# An antibody Fv against a phytoplasma DUF4065 protein

The starting design is an antibody Fv that sits across helices and loops of a DUF4065 domain-containing protein from Candidatus Phytoplasma pruni. Nothing here is measured: the structures are predictions, and the binding outcomes are computed from them.

Target: MSHHQNNSPYEQCVLDHLSQHDPGLIQSTFYLLKTAQEQNILDITNLKLQKLVYYSHIHHLVKTKQKEAIINSSIEAWPYGPVIPKLYFLFIGYQTQPIRIDFSQINFQIDVKPSLQTSIKYILKKYGSWSSVQLTDKSHTEDPWINAWRLNQRFEERIIPQNNIYEYYRQNKL

Starting design: VH: QVQLVQSGPEVKKPGTSMKISCKASGFIFRKYEIQWVRQARGQRLEWIGWIYPGYGVTNYAQKFQERVTITRDMSTSTAYMELSSLRSEDTAVYYCAAEPPRYGGLFYWGQGTLVTVSS VL: DIQMTQSPSSLSASVGDRVTITCRASQSVFYALNWYQQKPGRAPKLLIYAAGFLYSGVPSRFSGSGSGTDFTLTISSLQPEDFATYYCQQNVYFTATFGQGTKLEIK

Modelled complex:
């Protein structure tokens, strides 16, 4: 398979759109990728990223008692666990390859609140060494994914409600 | 109603190229992956590649990587598959199919296009 | 690439029989496993998506089960119109890899 290059015109267009409409998602994602790269966690694929961003959002949501929502985009239940579709399609060009970002080439500053930095670092410490398979299997045992997966029998969206995430993980802390 | 209508059958000589169209209607074209699959007589289904029309992102099976190009025209809701350097073993029925990403599965199929490669 | 292996390659059965076809993936595909029916001269039709979800309009005698690497398609009471070739297919690794097919013949 060909190695994917960052900064394609396609990726930049999608990135610009998301930065405008969900800056919290983009900021948290790029901070996570930068921090992982600095820690030599070099196996972050699109699938693994979905889980790490999902769990980082959860940790922050629980820690702040829902006072600081950072991801406005829908989170859906897919056959391979929770997915943020807009984020999935941003990195679809990497396919199964680890995501590599040249941070000298991005056209925005990464500016993430200390509370979110703490949550991302916690998740990377605890789950950064897990495989995408382990993370996906974990998510399949947790009620927010299970309940959203069961409710829709058709090709309609299987949205995981933010409140269901908060209520489950405040009782079942990461 | 959902339809994927493919261009008609083709007879080609070895070493030439062919290009099949797949016109979509009845669903939001930019939201579905368009997959290309072929089947030689008596053989299994063989995946060629896909395109996500909204972003124009493609992926090809390794076997076809050097010979296939998948494109789309958003204004006509049409996907295209071009295969170059044709050989006799490329004789097959070629299908396009549409897959919603969140559910998986090829929900809608074109009628198929027979491509015959002979000298 | 991920390999999908079906078993058996062919079988014959009578109307009313219970039929089971298996599919094994070379690595985990989670729940991202689909089943198709194809009759001679026709495009394939989706039967089951996401391991166990019945596609709209498919008779309830068809069912799917499994996760990870091992999957099963079951026809609970075979009907004359069920003679066809059946394919499994994964869609989690940015490919649409198919099994080699199982040809079902009605006695």
């Amino acid at each position: 398979m060909s190695h994917h290059q960052n900064n394609s015109p396609y990726e930049q267009c999608v990135l610009d759109h998301l930065s405008q409409h969900d800056p919290g998602l983009i900021q948290s994602t790029f901070y996570l990728l930068k921090t992982a790269q600095e820690q030599n966690i070099l196996d972050i694929t699109n699938l693994k990223l979905q889980k790490l961003v999902y769990y980082s959002h959860i940790h922050h949501l629980v820690k702040t008692k829902q006072k600081e929502a950072i991801i406005n985009s829908s989170i859906e239940a897919w056959p391979y666990g929770p997915v943020i579709p807009k984020l999935y399609f941003l990195f679809i060009g990497y396919q199964t390859q680890p995501i590599r970002i040249d941070f000298s080439q991005i056209n925005f500053q990464i500016d993430v609140k200390p509370s979110l930095q703490t949550s991302i670092k916690y998740i990377l410490k605890k789950y950064g060494s897990w495989s995408s398979v382990q993370l996906t299997d974990k998510s399949h045992t947790e009620d927010p994914w299970i309940n959203a997966w069961r409710l829709n029998q058709r090709f309609e969206e299987r949205i995981i409600p933010q409140n269901n995430i908060y209520e489950y993980y405040r009782q079942n802390k990461l | 109603q959902v339809q994927l209508v493919q261009s008609g059958p083709e007879v080609k000589k070895p070493g030439t190229s062919m290009k099949i169209s797949c016109k979509a209607s009845g669903f939001i074209f930019r939201k579905y992956e368009i997959q290309w699959v072929r089947q030689a007589r008596g053989q299994r289904l063989e995946w060629i590649g896909w395109i996500y029309p909204g972003y124009g992102v493609t992926n090809y099976a390794q076997k076809f990587q050097e010979r296939v190009t998948i494109t789309r025209d958003m204004s006509t809701s049409t996907a295209y598959m071009e295969l170059s350097s044709l050989r006799s073993e490329d004789t097959a029925v070629y299908y396009c199919a549409a897959e919603p990403p969140r559910y998986g599965g090829l929900f809608y199929w074109g009628q198929g296009t027979l491509v015959t490669v002979s000298s | 690439d991920i390999q999908m292996t079906q078993s058996p390659s062919s079988l014959s059965a009578s109307v009313g029989d219970r039929v089971t076809i298996t599919c094994r993936a070379s690595q985990s595909v989670f729940y991202a496993l689909n089943w198709y029916q194809q009759k001679p001269g026709r495009a394939p039709k989706l039967l089951i998506y996401a391991a166990g979800f019945l596609y709209s309009g498919v008779p309830s005698r068809f069912s799917g089960s499994g996760s990870g690497t091992d999957f099963t398609l079951t026809i609970s009471s075979l009907q004359p119109e069920d003679f066809a070739t059946y394919y499994c297919q994964q869609n989690v690794y940015f490919t649409a890899t198919f099994g080699q097919g199982t040809k079902l013949e009605i006695k």

Numbering is sequential along each chain. Binder residues carry a VH or VL label, and unlabelled residues belong to the target.

CDR-H2 lies against Y10, F89, I92 and Q95, while CDR-H3 reaches E76, W78 and the loop around F155. The VL loops cover P79, Y80, H140 and W149.

## The VL loops

The first mutant carries VL V92I, in CDR-L3, where the valine rests on Y80. Once this edit is made, the binder is predicted to grip the target more loosely than the starting design does. Isoleucine still meets Y80, and VL Y93 gains L47, so the contacts do not explain the loss. Valine stays.

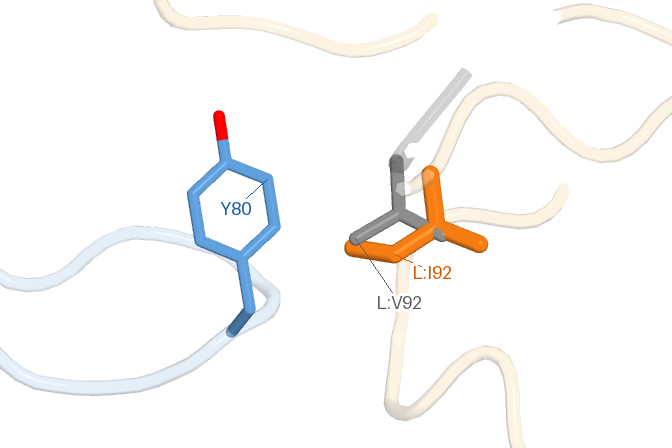
VL V92I beside Y80, with the old side chain gray, the new one orange and target residues blue. Here and below, any dashes link polar atoms that lie close in one sampled model; only those that persist from model to model count as bonds in the text.

VL Y31F removes the hydroxyl from a CDR-L1 ring that lies against P79, H140 and W145. This mutant is a keeper, predicted to bind better, and becomes the running best. Phenylalanine holds those partners and adds W149, which VH Y103 now touches too. The ring itself probably does the work here, as suits a patch of proline and aromatic side chains.

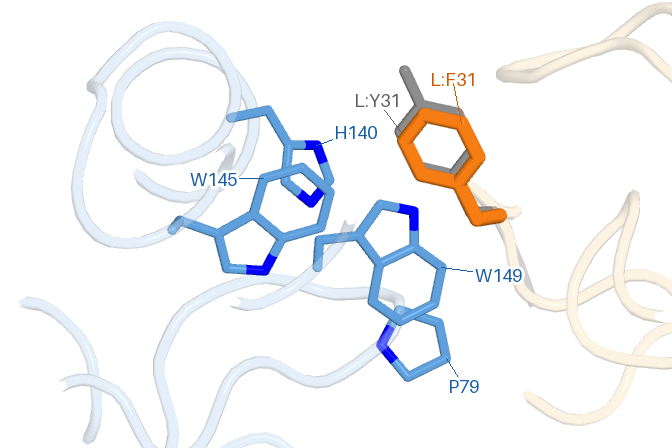
VL Y31F with P79, H140, W145 and W149.

Next come VH W50M, VL F30M and VL F53L together. VH W50 touches I92; VL F30 sits among Y80, V133, T136 and H140; and VL F53 meets W149 and R158. Set against the running best, this mutant is a far weaker predicted binder. It has no reliable pose to inspect. Losing three broad rings may cost too much packing, but no single edit can be blamed.

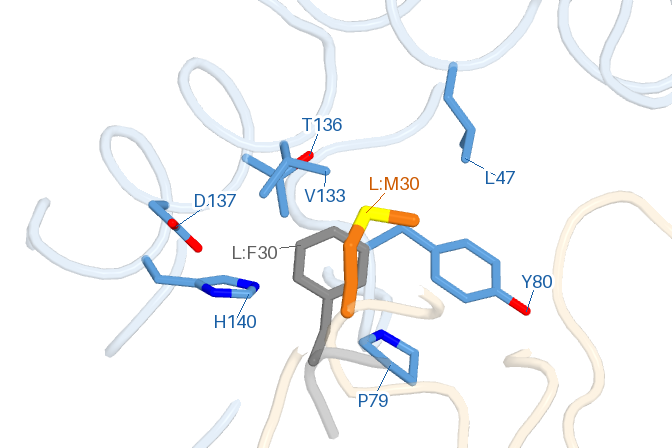
VL F30M with nearby Y80, V133, T136 and H140.

## CDR-H3 and the flanking loops

VH G104S adds a side chain at a CDR-H3 position with no steady target contact. With it, the binder is expected to hold the target more loosely than the running best does. Serine finds no partner either; VH R102 gains packing against E76, while VH P101 loses F89. Glycine may permit a loop shape that serine disfavors, so it is retained.

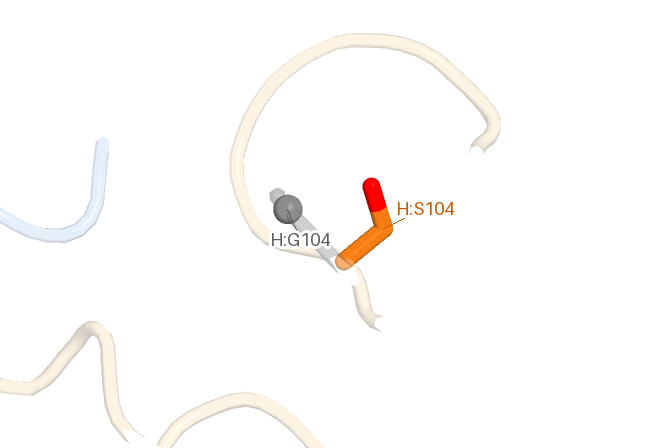
VH G104S, with no target residue close enough to draw.

Another mutant combines VH N59L, VH F107Y and VL F30V. VH N59 hydrogen-bonds to Q95, VH F107 touches F155, and VL F30 occupies its site by Y80 and H140. This one is dropped, with far worse predicted binding. Its placement on the target is uncertain. Leucine cannot make asparagine's side-chain hydrogen bond, and valine has less reach than phenylalanine, so either could contribute.

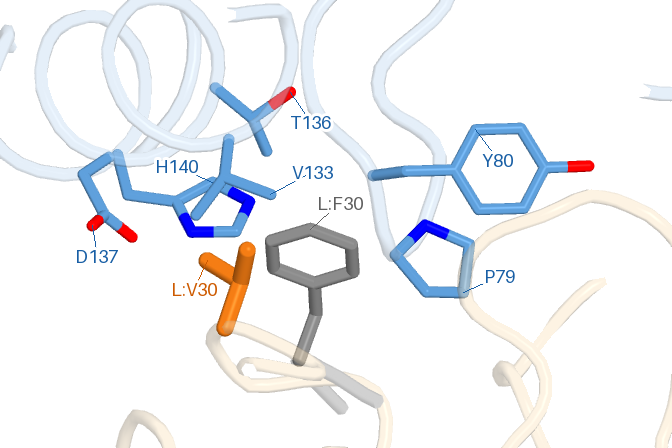
VL F30V with nearby Y80, V133, T136 and H140.

VH R102G removes a side chain that forms a salt bridge with E76 and lies along W78 and E157. Against the running best, the mutant is a weaker binder in the model. Glycine only grazes W78 and P79, and VH Y103 loses W149. Arginine probably suits this spot because its charge complements the glutamates while its long stem covers the tryptophan.

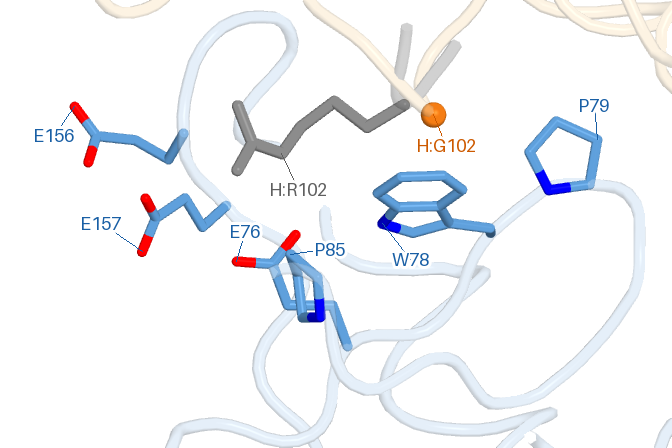
VH R102G with E76, W78, P79 and E157.

VH Y55W, VH P101L and VH Y103M arrive together. VH Y55 touches Y10, V14, F89 and I92 and hydrogen-bonds to the F89 backbone, while VH P101 also touches F89. VH Y103 meets W149 and hydrogen-bonds to the backbone of E156 and R158. Once these edits are made, the predicted grip is far looser than that of the running best.

Tryptophan keeps only Y10 and V14, leucine still meets F89, and methionine shifts to W78 and Y80. VH R102 also loses W78, and VH F107 loses F155. The vanished hydrogen bonds are a plausible cause, though the edits cannot be separated.

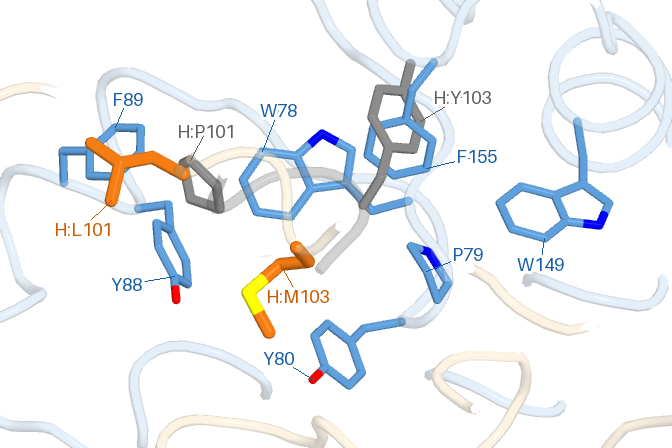
VH Y103M and VH P101L with W78, Y80, F89 and W149.

## The VL rings and CDR-H2

VL F30M and VL F53L return, now with VL F94Y. The first two replace the rings beside Y80 and W149, respectively, and VL F94 lies against Y88, I92 and Q95. This mutant is discarded, as it is computed to bind far worse. No dependable pose emerges. Two poor results sharing the same pair of edits cast suspicion on that pair, without isolating either member.

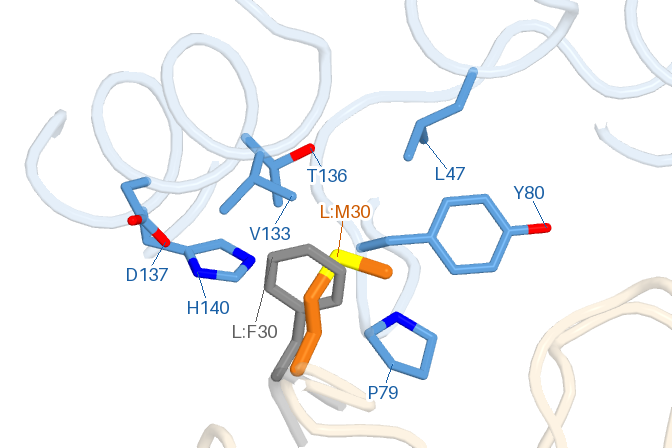
VL F30M with nearby L47, Y80, V133 and H140.

The next mutant has VH Y55R, VH N59P and VL Y49S. VH Y55 spans Y10 to I92 across the contact surface, VH N59 bonds to Q95, and the framework residue VL Y49 touches F155. Compared with the running best, it is a far weaker predicted binder. The model cannot place it with confidence. Two aromatic contacts and a hydrogen-bonding side chain go at once, and proline may also strain the backbone.

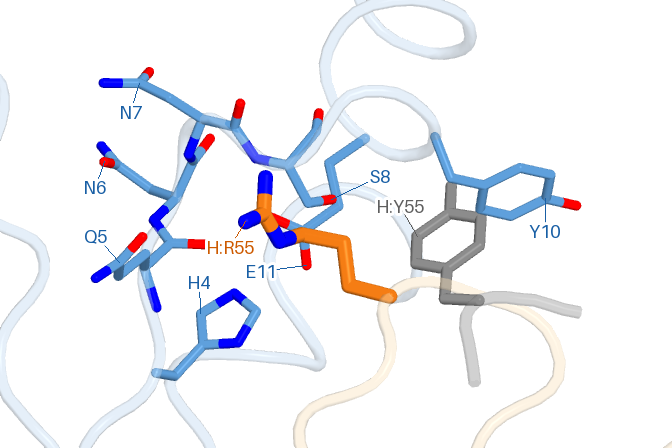
VH Y55R near N7, S8, Y10 and E11, with the mutant laid onto the earlier design's pose.

VH N59Y alone replaces the asparagine that hydrogen-bonds to Q95. With this edit, the binder is expected to grip far more loosely than the running best does. Tyrosine touches Q95 but loses the bond. Farther away, VH Y103 gains W78 but gives up W149, R158 and its bond to the E156 backbone. A small polar side chain probably helps seat the whole Fv, which also fits the poor results of the mutants containing leucine or proline here.

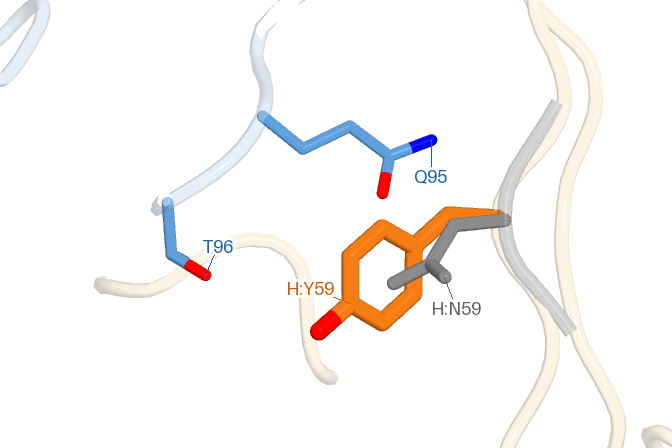
VH N59Y with Q95 and T96.

## Around P79, W78 and W149

VH E33Q and VH P100N alter two residues with no steady target contact, while VL F31Y restores tyrosine against P79, H140, W145 and W149. This mutant is a keeper, with better predicted binding, and all three edits enter the running best.

Neither new VH residue gains a steady contact. VL Y31 keeps the four partners and hydrogen-bonds to P79, backbone to backbone, so that bond does not involve its hydroxyl. VH R102 gains packing on E76, while VH Y103 loses W149 and VH F107 loses F155. Removing a charge and freeing the CDR-H3 backbone may help indirectly, but no one edit can take the credit, especially as phenylalanine earlier outdid tyrosine at VL 31.

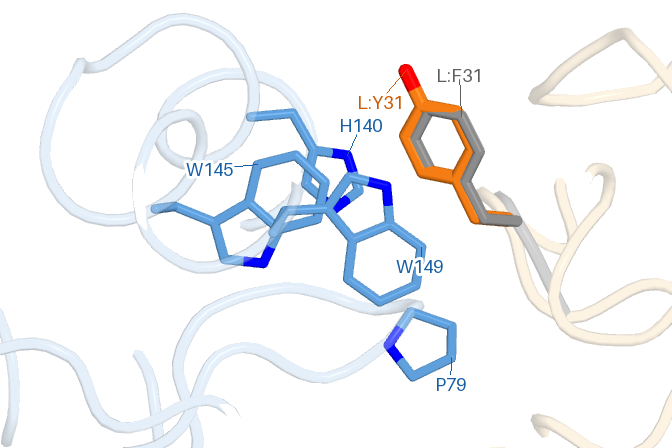
VL F31Y with P79, H140, W145 and W149.

VH Y52L, VH G54P and VL Y31N follow. VH Y52 covers F89 and I92, VH G54 has no steady partner, and VL Y31 occupies the patch by P79. Set against the running best, this mutant is a far weaker binder by prediction. Leucine keeps only F89, proline finds no partner, and asparagine merely brushes the patch. VH V57 also loses I92, and VH Y103 its bond to the E157 backbone. Thinner packing on both chains is a likely reason.

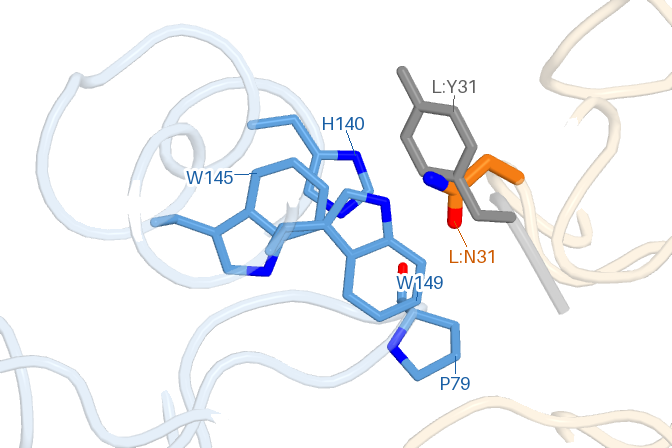
VL Y31N with P79, H140, W145 and W149.

VH P101N comes with VL F30Y and VL Y31A. VH P101 touches W78 and F89, VL F30 reaches L47, Y80, V133, T136 and H140, and VL Y31 again starts against P79 and its neighbors. Once these edits are made, the modelled grip is far looser than the running best's. Asparagine loses F89, tyrosine loses L47 and H140, and alanine scarcely reaches P79. Although VL A32 gains P79, the hydrogen bonds from VH N59 to Q95 and VH Y103 to E157 disappear. The result fits a need for a ring at VL 31, without proving it.

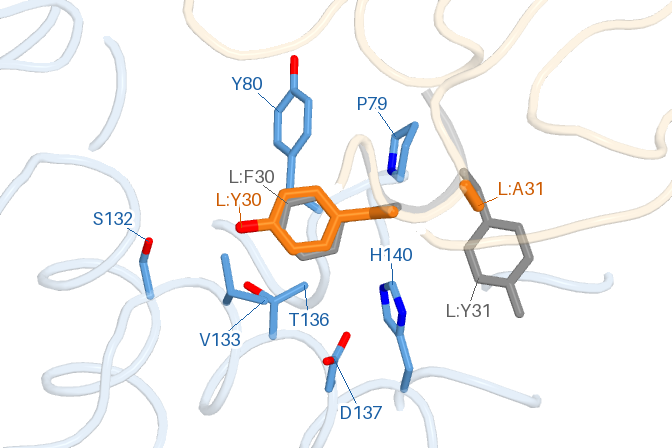
VL F30Y and VL Y31A with P79, Y80, V133, T136 and H140.

VH R102E, VL A50F and VL F53Y change the arginine paired with E76, an alanine against W149, and a ring touching W149, F155 and R158. This mutant is dropped, with far worse predicted binding. It yields no trustworthy pose. Glutamate could be repelled by E76 and E157, and phenylalanine could crowd W149, but neither is tested alone.

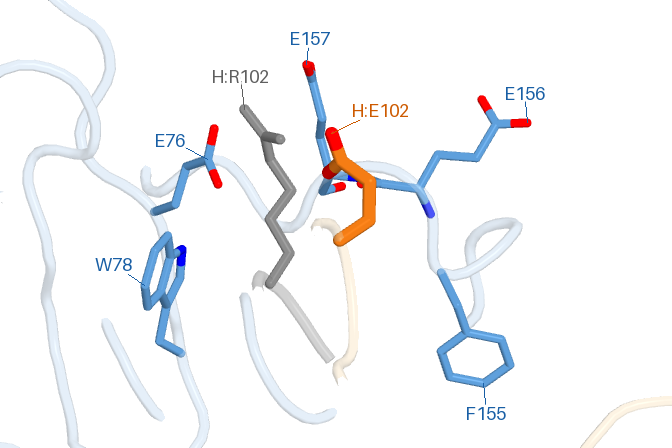
VH R102E with E76, W78 and E157, with the mutant laid onto the earlier design's pose.

## The whole interface

The best design overall differs from the start only by VH E33Q and VH P100N, since VL 31 is tyrosine again. It is predicted to bind far better than the start, and its modelled interface is moderately confident.

Final design: VH: QVQLVQSGPEVKKPGTSMKISCKASGFIFRKYQIQWVRQARGQRLEWIGWIYPGYGVTNYAQKFQERVTITRDMSTSTAYMELSSLRSEDTAVYYCAAENPRYGGLFYWGQGTLVTVSS VL: DIQMTQSPSSLSASVGDRVTITCRASQSVFYALNWYQQKPGRAPKLLIYAAGFLYSGVPSRFSGSGSGTDFTLTISSLQPEDFATYYCQQNVYFTATFGQGTKLEIK

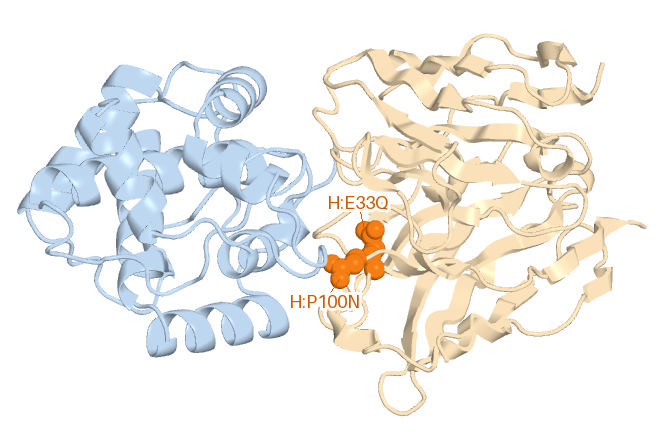
The final complex, with the target pale blue, the binder pale orange and side chains that differ from the start as orange spheres.

The predictions favor an aromatic ring, phenylalanine or tyrosine, at VL 31 against P79, H140, W145 and W149. They favor arginine at VH 102 beside E76 and W78, and asparagine at VH 59 for its hydrogen bond to Q95. The pairing of VH Q33 and VH N100 is favored too, despite making no steady target contact.

Combined edits give less direct support for keeping phenylalanine at VL 30, 53 and 94, tyrosine at VH 52 and 55 over F89, and VH Y103 for its bonds to the backbone from F155 to E157. The predictions argue against enlarging VH N59, VH G104 or VL V92, removing the positive charge at VH 102, or giving up several interface rings at once.